# Fitting a helical minibinder to an Hpt domain

A helical surface that mixes charged side chains with leucines, alanine and glycines poses a double chemical problem. A binder must cover the nonpolar patches closely while leaving each polar group a partner or access to water. Here that surface belongs to an Hpt domain-containing protein from Paraburkholderia.

Target sequence: MRNDLDRLGNLQSEGDFDDLRPLLHRLSGALGLVGAHSLMDALRRVPTTRSEHTCRLIDALAARMRALIEQLEGGRDEHRSARP

Starting minibinder, 94 residues: SSLSKKEIKELAKMVKNQIEFYKKNPDYVEYLEFFEKTGKLDKKNAKKFIADDKKLVKKYVKDYELLLKLEKSPNDEKLLKQHRQVALEILMML

A model of the two together, with the target as the first chain:
């Protein structure tokens, strides 16, 4: 997932919104398989319009996906974090 | 917790759609388009993307087979665990 998130950031900075859609599709499919349905649905609802709103939305979703990766990569575990 | 038979069918359909997506849109094609716009392609990176995509498609095919078995045996905890592990592996490869 880290490679696709790096591509996503590069495509945004170049303003290449047409190439974002296949990448968002790849990510949403895998998120659905792991049960991350809120992220999957949010990725599928990203607007096709090129705007600062769309960019901020993609950045927020990318941050959530990076946090998920860090959890999954760090978790081998016997460790069950209950959230206080 | 188990998946319902309907949920398993929906997951299998989604995985089949992903396999068909990769047949039409391999990462190598996306990488070439990205290169044309950014000028950042080199041959080592392209070769790595192709190899990684082949591994990724194999994982999707494996998960599809697991989901078809789960459809016939929805309460099989061993199959469910295997599906969840393969789904995690797919996510981590992206």
């Amino acid at each position: 997932m880290r490679n696709d998130l790096d591509r996503l950031g590069n495509l945004q900075s170049e303003g290449d919104f047409d190439d974002l859609r296949p990448l968002l599709h790849r990510l949403s499919g895998a998120l659905g398989l792991v049960g991350a349905h809120s992220l999957m649905d949010a990725l599928r609802r990203v607007p096709t319009t090129r705007s600062e709103h769309t960019c901020r939305l993609i950045d927020a979703l990318a941050a959530r996906m990076r946090a998920l990766i860090e959890q999954l990569e760090g978790g081998r575990d016997e460790h069950r974090s209950a959230r206080p | 917790s188990s998946l319902s038979k309907k949920e398993i069918k929906e997951l299998a359909k989604m995985v089949k759609n992903q396999i068909e997506f990769y047949k039409k849109n391999p990462d190598y094609v996306e990488y070439l388009e990205f290169f044309e716009k950014t000028g950042k392609l080199d041959k080592k990176n392209a070769k790595k993307f192709i190899a990684d995509d082949k591994k990724l498609v194999k994982k999707y095919v494996k998960d599809y087979e697991l989901l078809l078995k789960l459809e016939k045996s929805p309460n099989d905890e061993k199959l469910l665990k295997q599906h969840r592990q393969v789904a995690l592996e797919i996510l981590m490869m992206l």

All structures and effects on binding described here are computed predictions, not measurements.

At the start, binder helix 1 lies along the target from P22 to L33, helices 2 and 3 offer acidic side chains to target R7 and R26, and helix 4 meets a nonpolar area that includes target M1, V34 and L72. Each design makes substitutions in the incumbent, the best binder so far, and is compared with it.

## Design 1: Q18->H

Binder Q18, in helix 1, hydrogen-bonds to target H25 and rests against target G29. Histidine in its place is predicted to impair binding. The complex cannot be modelled with confidence, so its contacts are unknown. A rigid ring may be unable to put a polar group where the flexible glutamine does.

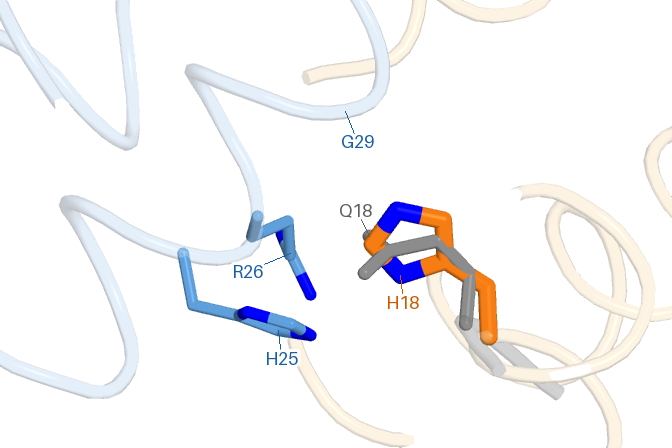
Q18->H beside target H25, R26 and G29, with the old side chain gray, the new one orange and target residues blue. The close-ups each come from a single predicted structure, whose polar contacts are dashed; some don't hold up in repeat predictions, and the text doesn't count them.

## Design 2: N45->K and E89->D

Neither binder N45, in helix 3, nor E89, in helix 4, has a lasting contact with the target. Predicted affinity rises with the pair, and both substitutions enter the incumbent. The new side chains also find no regular partner, so direct contacts do not explain the gain, and neither can be credited alone.

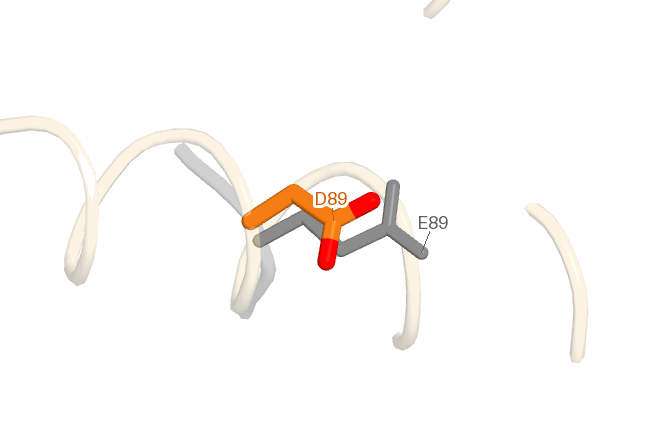
E89->D, with no target residue near enough to be drawn.

## Design 3: L11->V and M92->V

Binder L11 lies against target L33, while binder M92 touches target I69 and E73 and shares a backbone hydrogen bond with target M1. With valine at both positions, predicted affinity falls.

V11 only grazes target L33, and V92 keeps just the backbone bond. Binder V15 and L91 also lose contact with target L33 and L31, respectively. Valine probably lacks the reach needed at one or both sites.

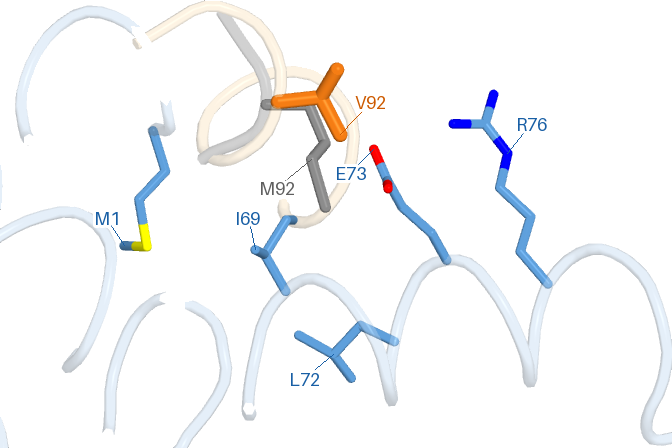
M92->V with target M1, I69, L72, E73 and R76.

## Design 4: K40->R

In the incumbent, binder loop residue K40 forms a salt bridge with target E14. Predicted affinity probably falls with arginine, and lysine stays. R40 has no consistent target contact despite its identical charge, perhaps because its broad guanidinium group needs a different approach to the carboxylate.

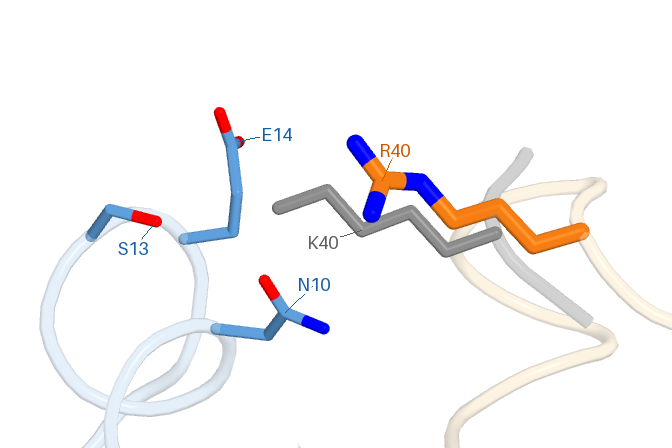
K40->R near target N10, S13 and E14.

## Design 5: Q18->E

Glutamate replaces the binder glutamine that bonds to target H25 and covers target G29. This is predicted to impair binding, and no reliable arrangement of the complex emerges. Glutamate has nearly the shape of glutamine, but it is charged and cannot donate a hydrogen bond. Taken with the histidine result, this suggests that the neutral amide itself matters.

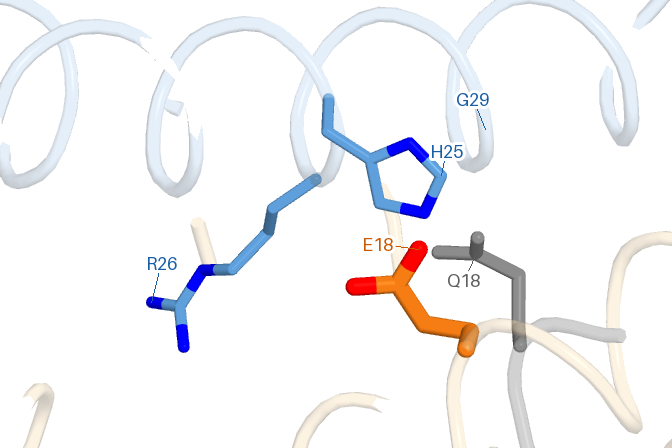
Q18->E with target H25, R26 and G29.

## Design 6: F49->L and I90->M

Binder F49, in helix 3, leans on target R7, and binder I90, in helix 4, just brushes target A30 and L33. Predicted affinity falls sharply when both are replaced. The model is too uncertain to supply new contacts. An aromatic face can interact with arginine in a way leucine cannot, but methionine at position 90 could equally be responsible.

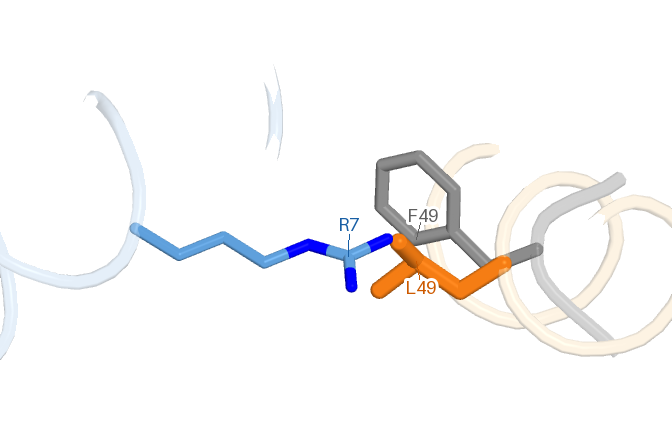
F49->L beside target R7, with the variant laid onto the earlier design's pose.

## Design 7: S1->D

S1, at the binder's amino terminus, has no regular target partner. Aspartate here is predicted to impair binding. D1 makes no lasting contact either, while binder M14 and I90 gain contact with target L33, and binder Q18 with target H25. These additions leave the decline unexplained.

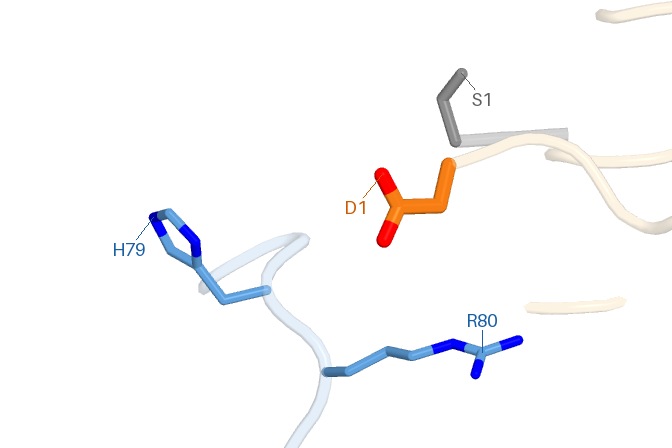
S1->D with target H79 and R80.

## Design 8: M14->I

Binder M14, in helix 1, touches only target G32 in the incumbent. Isoleucine is predicted to improve binding greatly, and the substitution is carried forward.

I14 meets target G29, G32, L33 and M40. Glycines have no side chain, so they leave a shallow hollow on a helix. A compact, branched residue plausibly fills this one better than methionine does, and has less flexibility to give up on binding.

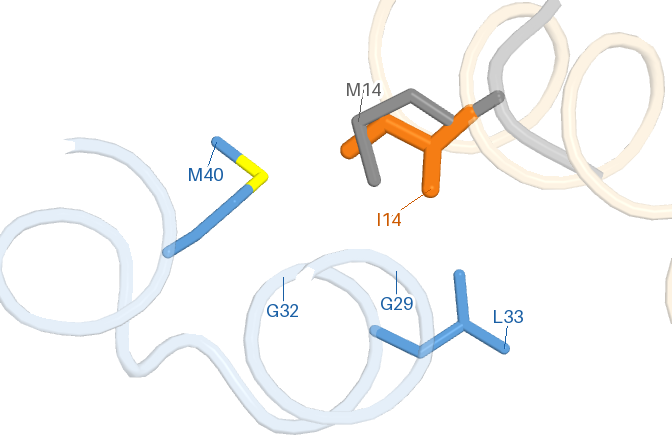
M14->I among target G29, G32, L33 and M40.

## Design 9: Q18->H

With I14 one helical turn away, binder Q18 still bonds to target H25 and lies over target G29. Substituting histidine in this setting makes predicted affinity fall steeply. Again the binder cannot be placed reliably. The neighboring isoleucine apparently does not relieve the need for glutamine.

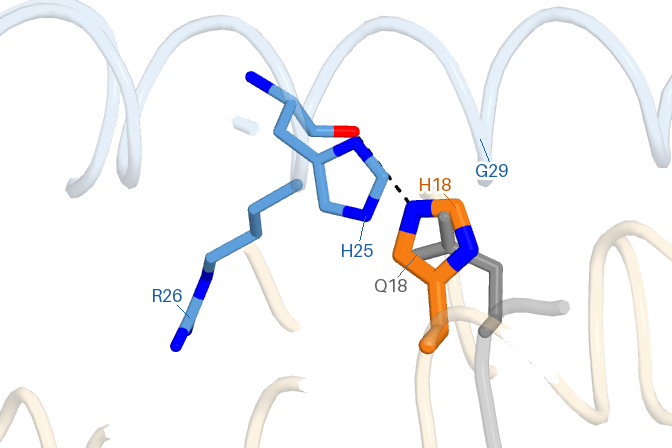
Q18->H alongside target H25, R26 and G29.

## Design 10: Q18->H and V29->H

Histidines replace both binder Q18, the partner of target H25 and G29, and binder V29, a helix 2 residue without a stable target contact. The pair is predicted to impair binding severely.

H18 makes only glancing contact with target R26 and G29, as does H29 with target R7 and R26. Binder I14 loses target G32 and L33, and binder F21 loses target P22. Helix 1 seems to sit less snugly without the hydrogen bond, although H29 may contribute.

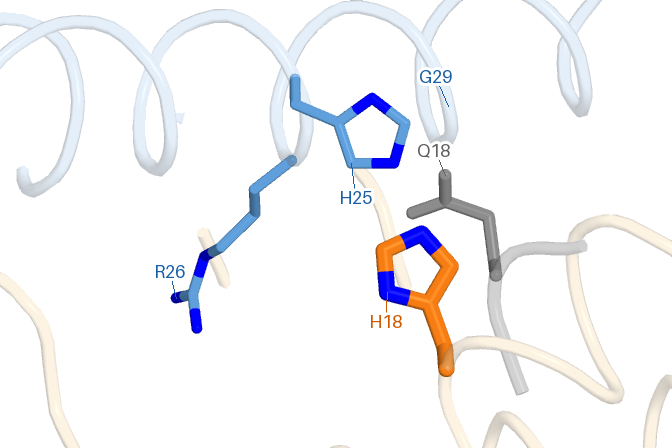
Q18->H in the double-histidine design, with target H25, R26 and G29.

## Design 11: Q18->H and E33->R

The same replacement opposite target H25 and G29 now accompanies a charge reversal at binder E33, which has no persistent contact in the incumbent. A large fall in predicted affinity follows.

H18 lies against target H25, R26 and G29 but forms no hydrogen bond, and binder R33 finds no partner. Binder I14 loses target G32, and binder Y22 its packing against target R26. Touching the same residues seems a poor replacement for the amide's bond, though the two substitutions are not separated here.

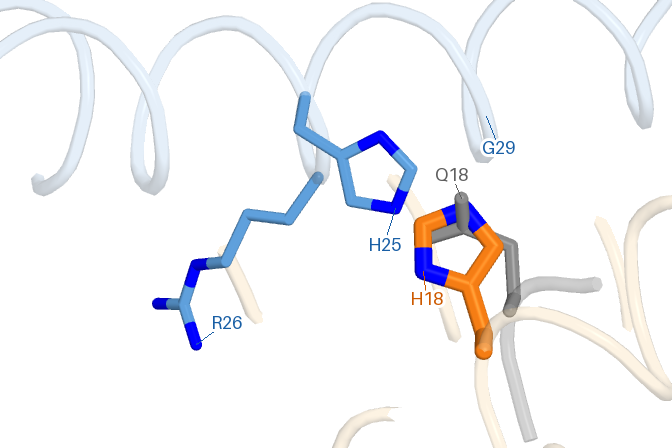
Q18->H in the design with E33->R, beside target H25, R26 and G29.

## Design 12: F35->K and D53->M

Binder F35, in helix 2, has no settled target contact, whereas binder D53, in helix 3, forms a salt bridge with target R26. Together the substitutions are predicted to impair binding greatly.

K35 forms a salt bridge with target D19, which binder Y31 also engages, but M53 hardly reaches target R26. Hydrogen bonds from binder Y22 to target R26 and from binder M92 to target M1 disappear. The new ion pair may not repay the loss of the old one, though removing the phenylalanine could also be costly.

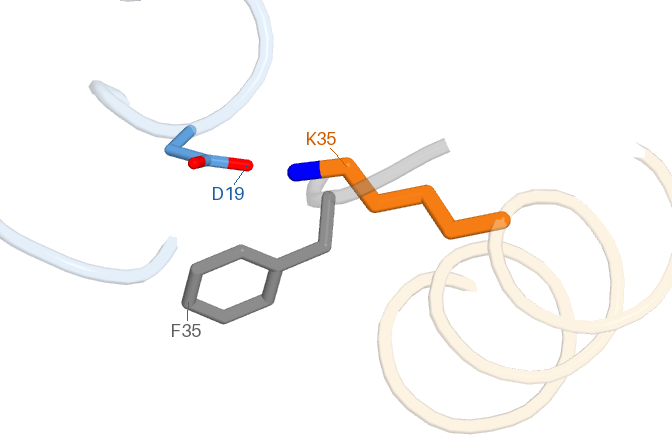
F35->K near target D19, with the old binder laid onto the new pose.

## Design 13: Y22->R and K37->R

Binder Y22 both hydrogen-bonds to target R26 and lies against it, while binder loop residue K37 has no regular partner. With arginine at both sites, predicted affinity falls far below the incumbent's. No trustworthy bound structure results. Repulsion between binder R22 and target R26 is a reasonable guess, but that substitution is not tested alone.

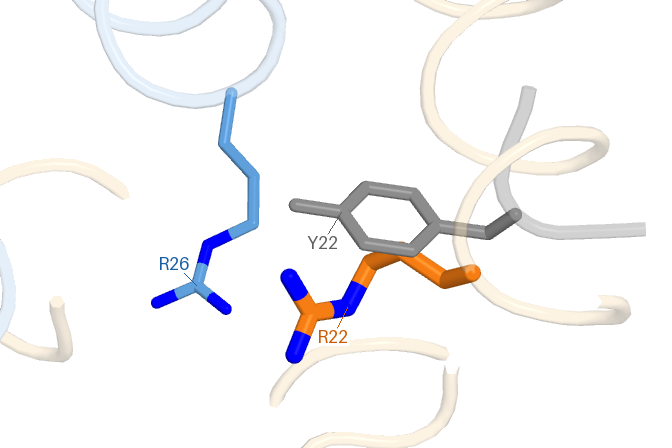
Y22->R next to target R26.

## Design 14: F21->V

The ring of binder F21, in helix 1, covers target P22 and H25. Valine is predicted to impair binding severely and leaves the binder's placement uncertain. Being nonpolar is evidently not enough here, and a small branched side chain probably cannot span the proline and histidine rings.

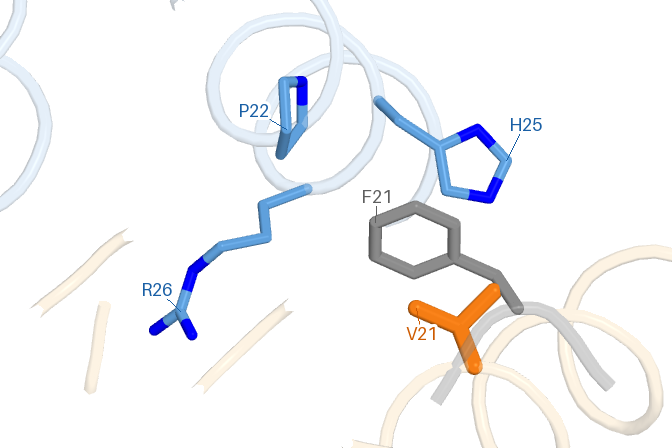
F21->V with target P22, H25 and R26.

## Design 15: A87->E

Binder A87, in helix 4, sets its methyl group against target L33. Glutamate brings a steep fall in predicted affinity, with no dependable model of the complex. It likely forces both bulk and an unpaired charge into a close nonpolar contact.

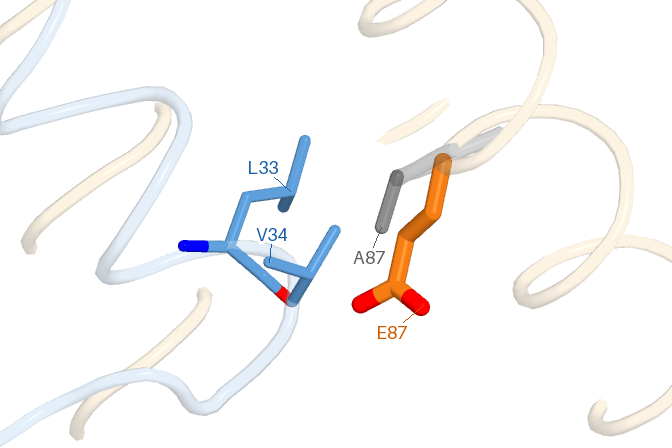
A87->E beside target L33 and V34.

## Design 16: Y28->K and E33->R

Binder Y28, in a loop, and E33, in helix 2, both lack lasting target contacts. Making them basic is predicted to improve binding, and this design becomes the incumbent.

Neither new side chain engages the target consistently, but nearby residues do. Binder F34 gains a backbone hydrogen bond with target Q12 and contact with target G15, and binder F35 meets target R7. Binder Y22 loses its hydrogen bond to target R26. The benefit may be indirect, arising from how helix 2 settles, and cannot be assigned to either substitution alone.

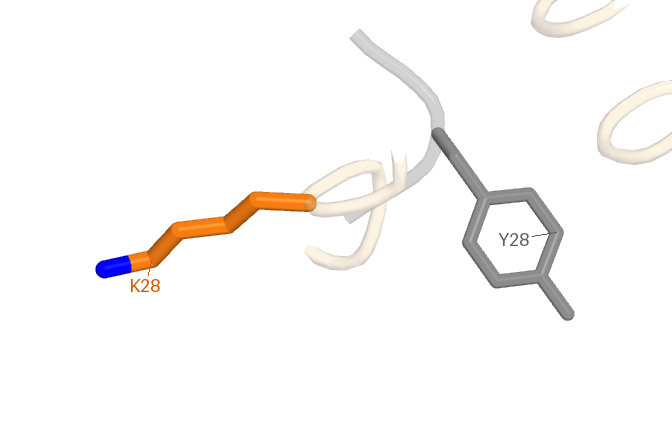
Y28->K, with the old binder laid onto the new pose and no target residue close enough to draw.

## Design 17: V29->H and L88->F

Binder V29 has no stable target partner, and binder L88, in helix 4, rests on target L72. Predicted affinity falls with these two substitutions, so neither is kept.

F88 reaches target L72 and R76, while H29 stays unengaged. The binder shifts, restoring the Y22 bond to target R26 but losing the contacts of its F21, Y31 and F34 with target R26, P22 and Q12, respectively. The larger ring may displace the binder, though the histidine could share responsibility.

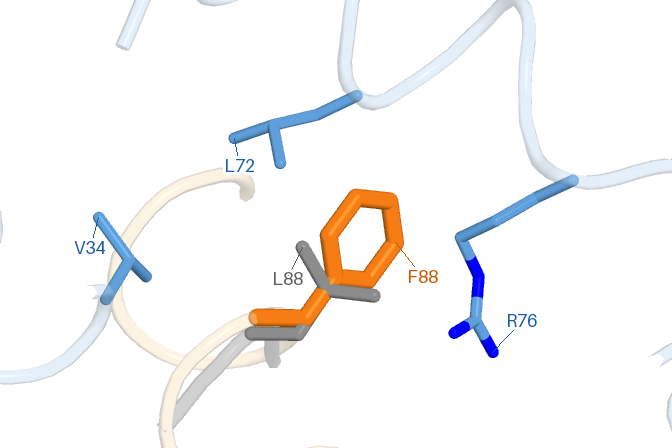
L88->F with target V34, L72 and R76.

## The binder with M14->I, Y28->K, E33->R, N45->K and E89->D

Design 16 is the best overall, with predicted binding far better than that of the starting minibinder.

Its sequence: SSLSKKEIKELAKIVKNQIEFYKKNPDKVEYLRFFEKTGKLDKKKAKKFIADDKKLVKKYVKDYELLLKLEKSPNDEKLLKQHRQVALDILMML

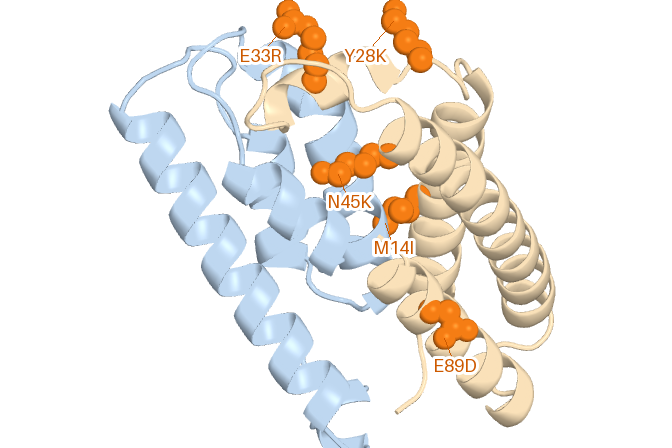
The whole final complex, with the target pale blue, the binder pale orange and side chains that differ from the start as orange spheres.

## What this target wants from a binder

The predictions favor a close fit between binder helix 1 and the target helix bearing G29 and G32. Binder position 14 suits isoleucine, which covers both glycines in the final model and is the only substitution to give a gain alone. Position 18 favors glutamine, bonded to target H25, over histidine or glutamate. Position 21 favors a broad aromatic ring across target P22, H25 and R26.

Around target R26, the favored arrangement is an acid at binder position 53 with aromatic residues at 22 and 49, although the evidence comes from paired substitutions. The tyrosine's hydrogen bond appears dispensable. In helix 2 of the final model, binder F34 meets the target loop at Q12 to G15, and binder F35 lies among target R7, L8, L11, L20 and L23.

The remaining side-chain contacts are largely nonpolar. Binder L11, V15, Y60 and the small A87 surround target L33, while binder L88, L91, M92 and L94 cover an area including target M1, L27, V34, I69 and L72. Backbone hydrogen bonds tie this end of the binder to target M1 and D4.

The predictions argue against shortening the nonpolar contact residues, placing glutamate against target L33, removing the acid beside target R26 or adding a positive charge there. They also favor judging the interface as a whole, since added contacts can accompany a fall in predicted affinity, and substitutions without direct contacts can accompany a rise.